Designing a small binder for an Asgard Roadblock/LAMTOR2 protein

The starting design is a mostly helical minibinder of 94 residues. It rests its helices against a helical face of its target, a Roadblock/LAMTOR2 domain-containing protein from the Asgard group, and runs its tail alongside a target strand.

Target sequence: MAVTLVARVQLTTMEPTVLYPIDGGDEQRIAMLAGIVQIVSTALERTDDAEKANMHFMKSERGVIGYSKKGSSVIICEGDSESETSDALKAVLDSKNGSSTDISKKIDKIIQQRGKEIGDLWK

Starting binder: NEGYLLGYLYTRLIETFSDKIKDEEYANDFKSFLGRILLSVEKVDDEIIERMAKSMAEKHGFSEEEFELLKDSSIQIVRILRDNGIKIEQRSRN

Predicted starting complex, target first:
Amino acid sequence: MAVTLVARVQLTTMEPTVLYPIDGGDEQRIAMLAGIVQIVSTALERTDDAEKANMHFMKSERGVIGYSKKGSSVIICEGDSESETSDALKAVLDSKNGSSTDISKKIDKIIQQRGKEIGDLWK
Amino acid sequence: NEGYLLGYLYTRLIETFSDKIKDEEYANDFKSFLGRILLSVEKVDDEIIERMAKSMAEKHGFSEEEFELLKDSSIQIVRILRDNGIKIEQRSRN
């Protein structure tokens, strides 16, 4: 149970900033997810104003895609479950003023802490 | 690659039909068209997409080139989503 990628994408240029993994990510996967989010957000997000819903979730073959769009910028996360994907997405949204490096470290700590808790349960 | 192709197809659709989006009825019909195929990716086939695109083209006066672009782009978008296992069961949270 893990988050596999987190990125910020400018939808006008499709230029990504990889937030997780810290050492870089799968640019082809990020481009795919950005394309999907662009279409879905245009077609399906019209009567639910952003005030009530800041995060949106979809299923993929790898688990759950989460995103939050503001204008032409989007935060995209993919993970094994909605719970983990939501936690990672919230961490990015709560850290808007942080640097990409600071945000990456927060995501890494969240993932590593969950791994420790699971490992401790297994003895 | 397929991610770039998906973005390109969407951009072509928006650029081609952007001037028509100022008409509220057209804009709603276009969004309904996209929503319908996106929510039914596993069920729509090329024939259904073609009928939907033809209905849009007849209602809104598309040229043959505009009709073909809408039809062909929609078929390719659905194929890419289906091949990549994307199932849109969108949920929203604050």

The binder's L6 and Y10 in helix 1, L34, L38 and L39 in helix 2, and I77, I80 and L81 in helix 4 cover a largely hydrophobic target surface from M32 to L44. The tail makes backbone hydrogen bonds along the target's N54 to K59 stretch, plus salt bridges to its K59 and E82. All structures and binding effects here are computed rather than measured, so they may be mistaken.

1. G3→A + L6→M is predicted to improve binding. In helix 1, G3 only grazes the target's A31 and M32, whereas alanine rests against Q28 and makes a backbone hydrogen bond with M32. M6 keeps leucine's contacts with target G35, I36 and I39. Alanine may steady the helix and flexible methionine may fit more closely, but their effects cannot be separated. This design becomes the current lead.

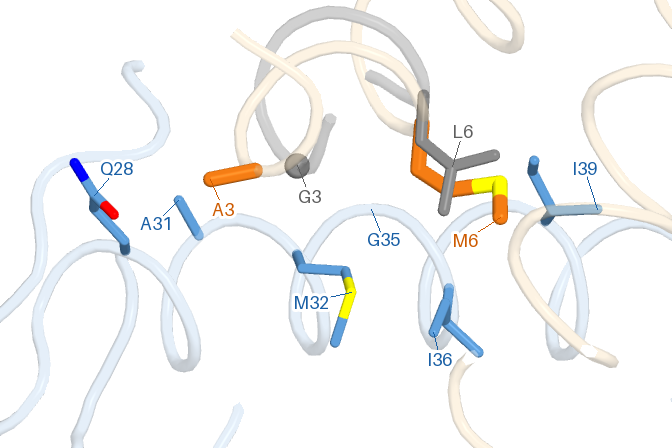
G3→A and L6→M near target Q28, M32, I36 and I39, with old side chains gray, new ones orange and target residues blue. The close-ups each come from a single predicted structure, whose polar contacts are dashed; the text follows the consensus of the predictions, so the two can differ.

2. With I80→H, predicted affinity is higher. Both side chains lie against the target's M32 from helix 4, so the contacts alone do not explain the gain. Perhaps a flat, partly polar ring suits this methionine better than a branched hydrocarbon does. H80 joins the current lead.

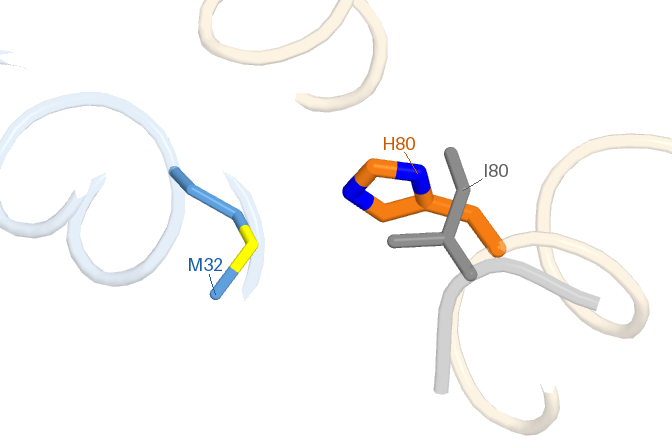
I80→H beside target M32.

3. L38→F is predicted to impair binding greatly. Leucine in helix 2 touches target I39 and V40, while phenylalanine keeps only I39. Helix 1 is affected too: despite some new contacts, binder A3 loses its hydrogen bond and M6 loses target G35 and I36. The ring may be too bulky to fit without shifting the binder.

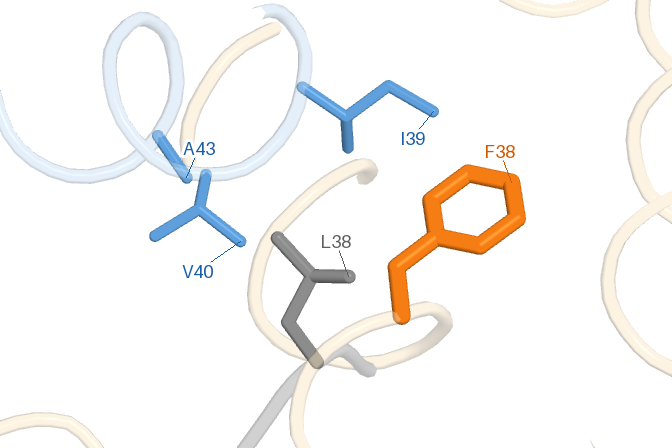
L38→F with target I39, V40 and A43.

4. For L38→P + K87→R, predicted affinity is much lower. The binder cannot be placed reliably, so its new contacts are unknown. In the current lead, L38 meets target I39 and V40, and K87 bonds through its backbone to target K59. Arginine could keep such a bond, while proline tends to break helices, making it the likelier, though unproven, cause.

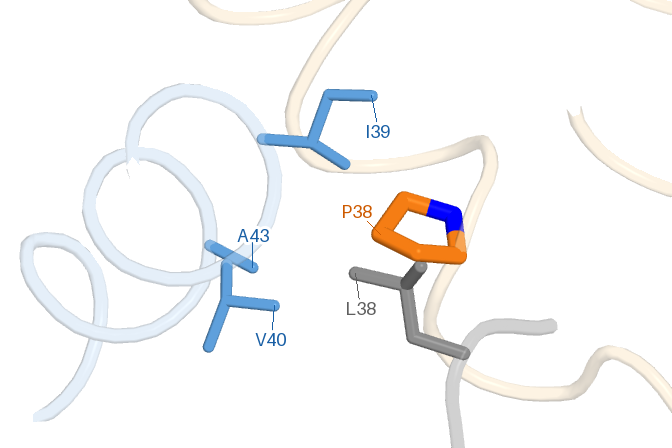
L38→P with target I39, V40 and A43.

5. L39→V + S92→N sharply lowers predicted affinity. The shorter valine in helix 2 no longer reaches target L44, and binder L34 loses target A43. In the tail, asparagine preserves serine's hydrogen bond to target H56 and adds contact with A53. This suggests that the damage lies in helix 2, although neither substitution is tested alone.

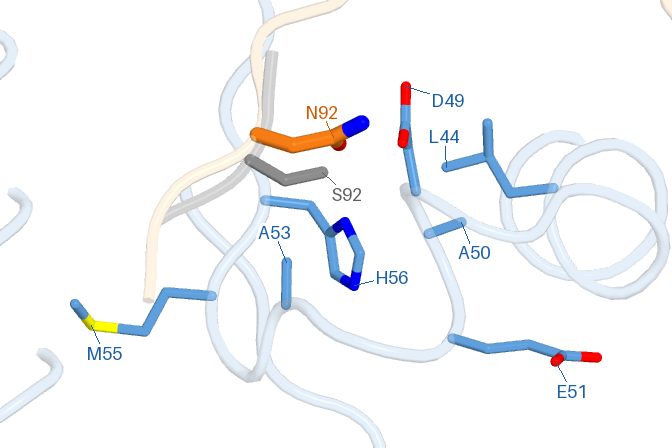
S92→N near target A53, M55 and H56.

6. Y10→L + I88→V is predicted to impair binding severely, and no dependable bound arrangement emerges. Y10 normally spreads over target Q38, I39 and T42 and hydrogen-bonds to T42, while I88, in the tail loop, covers target V40 and M58. Both replacements are smaller and leucine has no hydroxyl, so either could contribute.

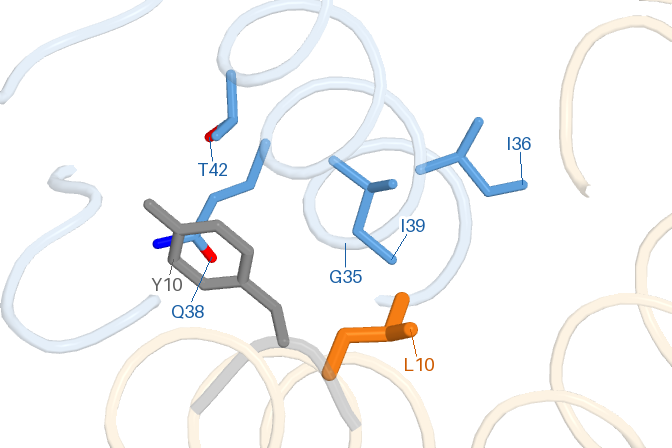
Y10→L facing target Q38, I39 and T42.

7. Predicted affinity is lower with L81→V. Leucine reaches from helix 4 to target I36, but valine makes no lasting contact. Binder L39 also loses target L44, while binder K31 gains target T42. A hydrophobic side chain at position 81 apparently needs enough length as well.

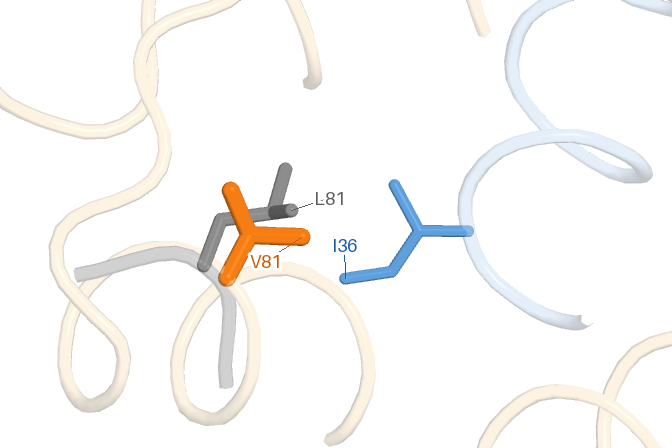
L81→V next to target I36.

8. G7→Y leaves predicted affinity about the same. Glycine in helix 1 only skims target G35 and Q38. Tyrosine reaches target M14, as binder Y4 now does too. There seems to be room for a ring but little reward for it, and the current lead keeps glycine.

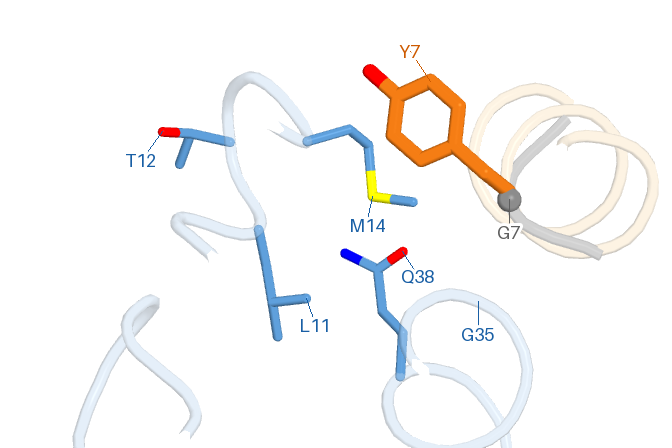
G7→Y among target M14, G35 and Q38.

9. Y10→N + K31→L gives much lower predicted affinity, with the binder's placement left uncertain. Asparagine is probably too small and polar to replace tyrosine over target I39 and T42. In the current lead, K31 of helix 2 hydrogen-bonds to the backbone of target E45, which a leucine side chain cannot do. Either loss could matter.

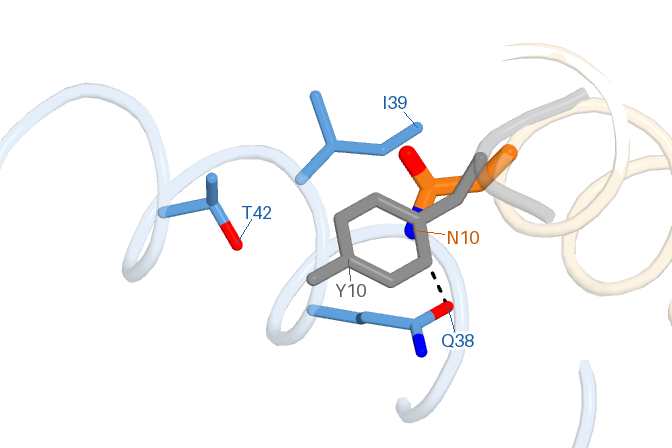
Y10→N facing target Q38, I39 and T42.

10. I77→G + I86→Y is predicted to impair binding heavily. No trustworthy complex is available, leaving the old contacts as clues: I77 in helix 4 meets target I39, and I86 in the following loop sits against target I36 and S60. Glycine removes a hydrophobic side chain and may loosen the helix, while tyrosine may crowd the loop's niche.

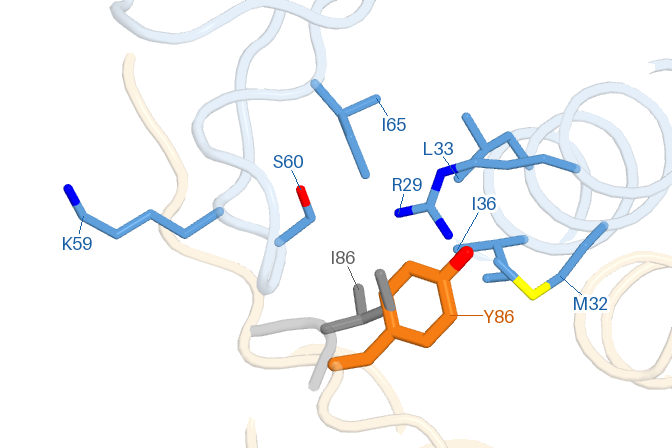
I86→Y, with the variant laid onto the earlier design's pose, near target I36, K59 and S60.

11. With Y4→R + Y10→E, predicted affinity falls steeply. In helix 1, R4 trades contact with target A31 for a salt bridge to E27. E10 touches target G35 and I39 but gives up Q38 and T42. Binder T11 and I14 pick those up, yet A3 loses its hydrogen bond and M6 loses target G35 and I36. A charge against hydrophobic I39 is plausibly costly, though the two substitutions are not separated.

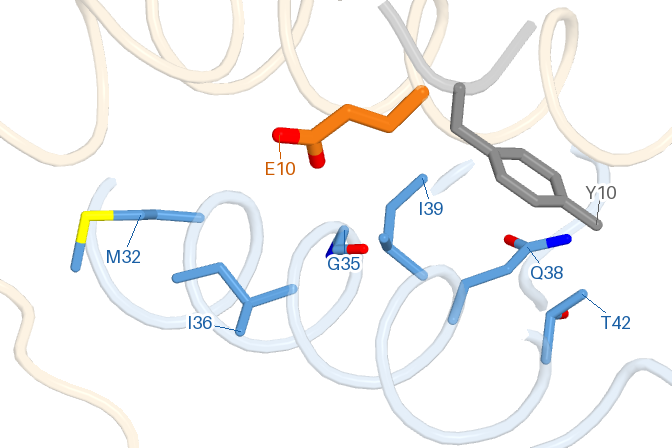
Y10→E near target G35, Q38, I39 and T42.

12. Y10→L + L34→S also has much lower predicted affinity, and how it would sit is unclear. It removes the tyrosine that bonds to target T42 and puts a small polar serine where leucine in helix 2 covers target A43. The repeated losses suggest that Y10 matters, but each of its replacements comes with another substitution.

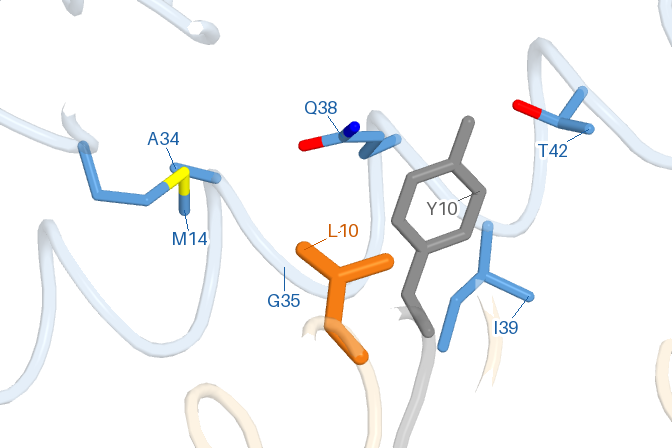
Y10→L with target G35, Q38, I39 and T42.

13. L38→I makes little difference to predicted binding. Isoleucine keeps target V40 and exchanges I39 for L44. Set beside the phenylalanine and proline designs, this suggests that the site suits a leucine-sized aliphatic residue in an intact helix. The current lead retains L38.

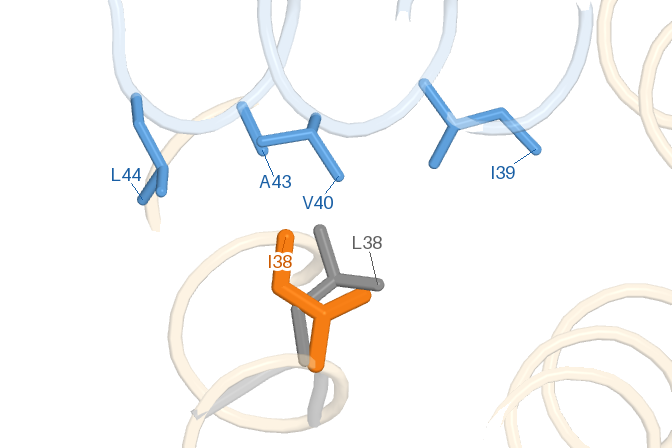
L38→I with target I39, V40, A43 and L44.

14. After N94→Q, predicted affinity is essentially unchanged. The binder's last residue only brushes the target around N54 in either form, which may explain the tolerance. The backbone hydrogen bond between binder R91 and target F57 disappears without evident cost. The substitution is not kept.

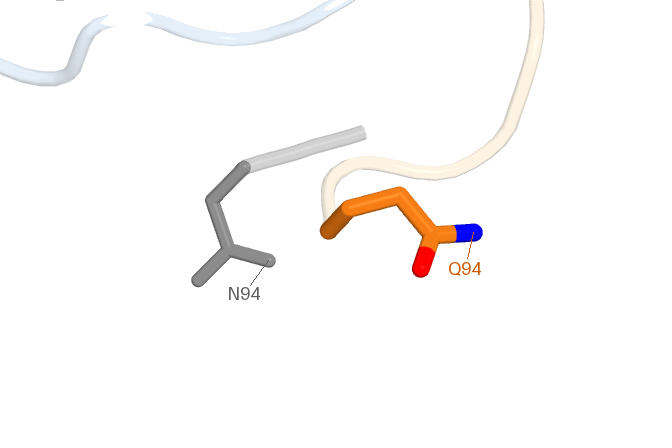
N94→Q, with the old binder laid onto the new pose and no target residue close enough to draw.

15. I88→L is predicted to impair binding. Leucine still touches target V40 and M58, but binder L34 and L39 lose target A43 and L44. The differently branched side chain in the tail may alter how helix 2 settles.

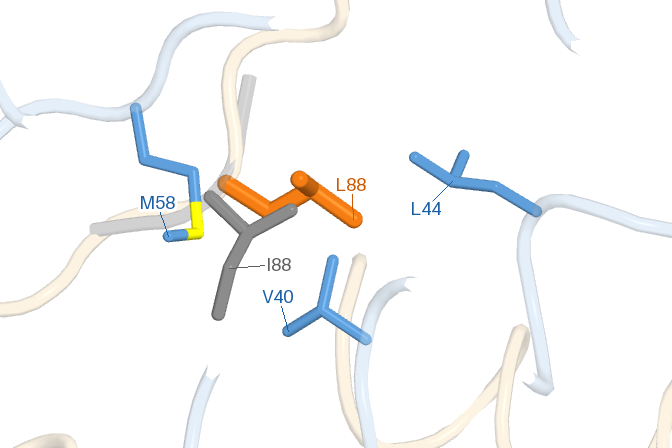
I88→L among target V40, L44 and M58.

16. N1→L makes predicted affinity much lower. In the current lead, the binder's first residue makes only glancing contact with target Q28, and leucine finds no stable partner. So small a change in contacts does not explain so large a drop.

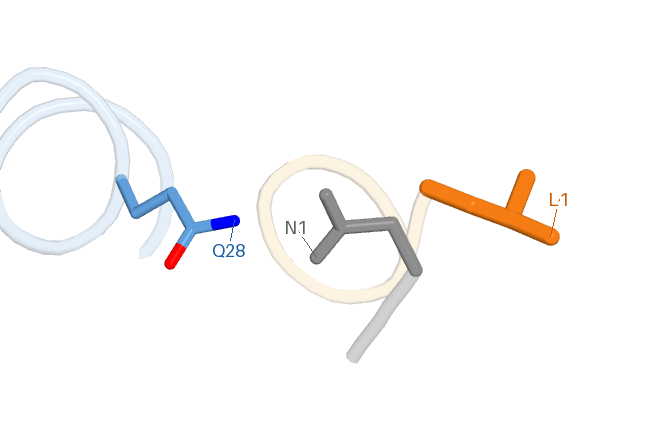
N1→L near target Q28.

17. For I14→Q + N84→H, predicted affinity is higher. At the end of helix 4, histidine keeps asparagine's contact with target M32 and adds hydrogen bonding to E61, including between backbones. Binder S92 loses its hydrogen bond to target H56. Position 14 in helix 1 has no consistent target contact before or after, so H84 offers the more visible explanation, though Q14 may help indirectly. Both enter the current lead.

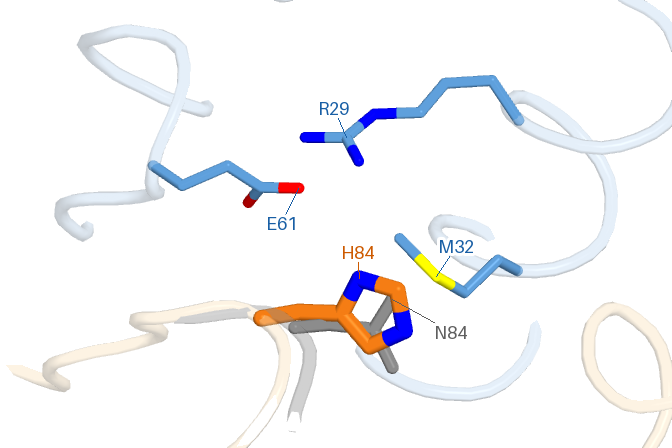
N84→H with target R29, M32 and E61.

18. G7→A + G35→A leaves predicted binding about level. Like the glycines they replace, both alanines stay at the fringe of contact, binder A7 near target G35 and Q38, and binder A35, in helix 2, near target A43 and L44. The added methyl groups seem to bury little, and neither is kept.

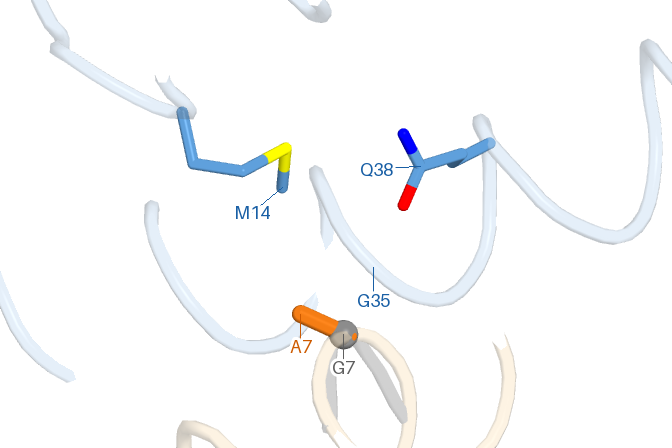
G7→A near target M14, G35 and Q38.

19. G7→A alone has no clear effect on predicted affinity. Alanine now leans on target M14, and binder S92 regains its hydrogen bond to target H56. As with tyrosine here, reaching M14 brings no evident benefit, so the current lead stands.

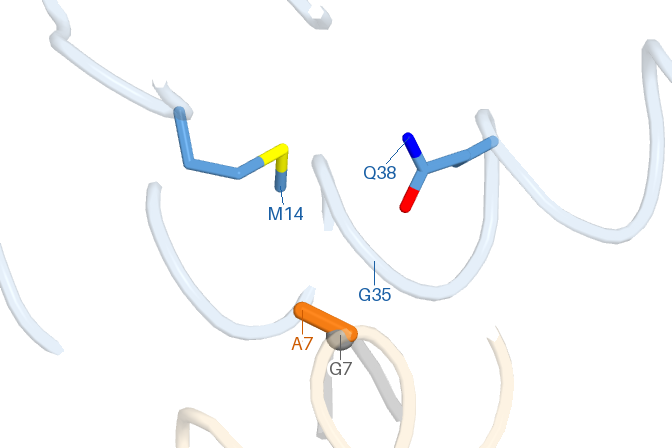
G7→A beside target M14, G35 and Q38.

The best overall is design 17, which carries G3→A + L6→M + I14→Q + I80→H + N84→H. Its predicted affinity is much higher than that of the starting design, and its interface is modelled with confidence.

Final binder: NEAYLMGYLYTRLQETFSDKIKDEEYANDFKSFLGRILLSVEKVDDEIIERMAKSMAEKHGFSEEEFELLKDSSIQIVRHLRDHGIKIEQRSRN

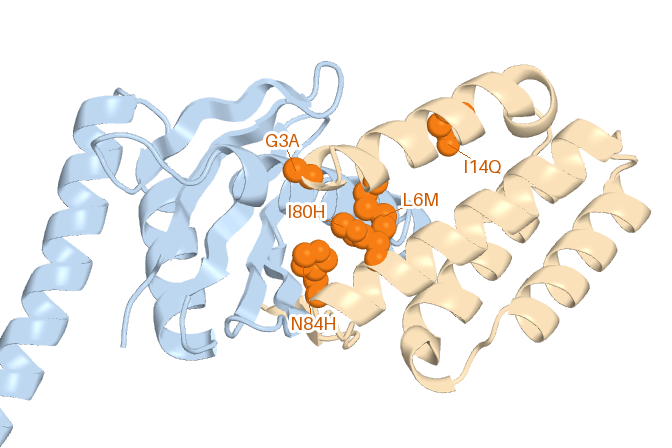
The final complex, with the target pale blue, the binder pale orange and side chains that differ from the start as orange spheres.

The predictions favor a binder that covers the target's M32, I36, I39, V40, A43 and L44 with closely fitted hydrophobic side chains. On the binder, that means methionine at 6, leucine at 34, 39 and 81, leucine or isoleucine at 38, and isoleucine at 77, 86 and 88, with Y10 supplying both a broad ring and a hydrogen bond to target T42. Around target M32, the favored design has a small alanine at 3 and histidines at 80 and 84, the latter also bonding to target E61. Its tail follows the target strand, pairing binder E89 with target K59, and binder R91 and R93 with target E82.

The predictions argue against an aromatic ring at binder position 38, a shorter side chain at 81, and leucine at 1 or 88. Paired substitutions also caution against replacing Y10, shrinking L34, L39 or I77, and putting proline in helix 2. Positions 7, 35 and 94 tolerate the substitutions tried, but show no predicted gain from them.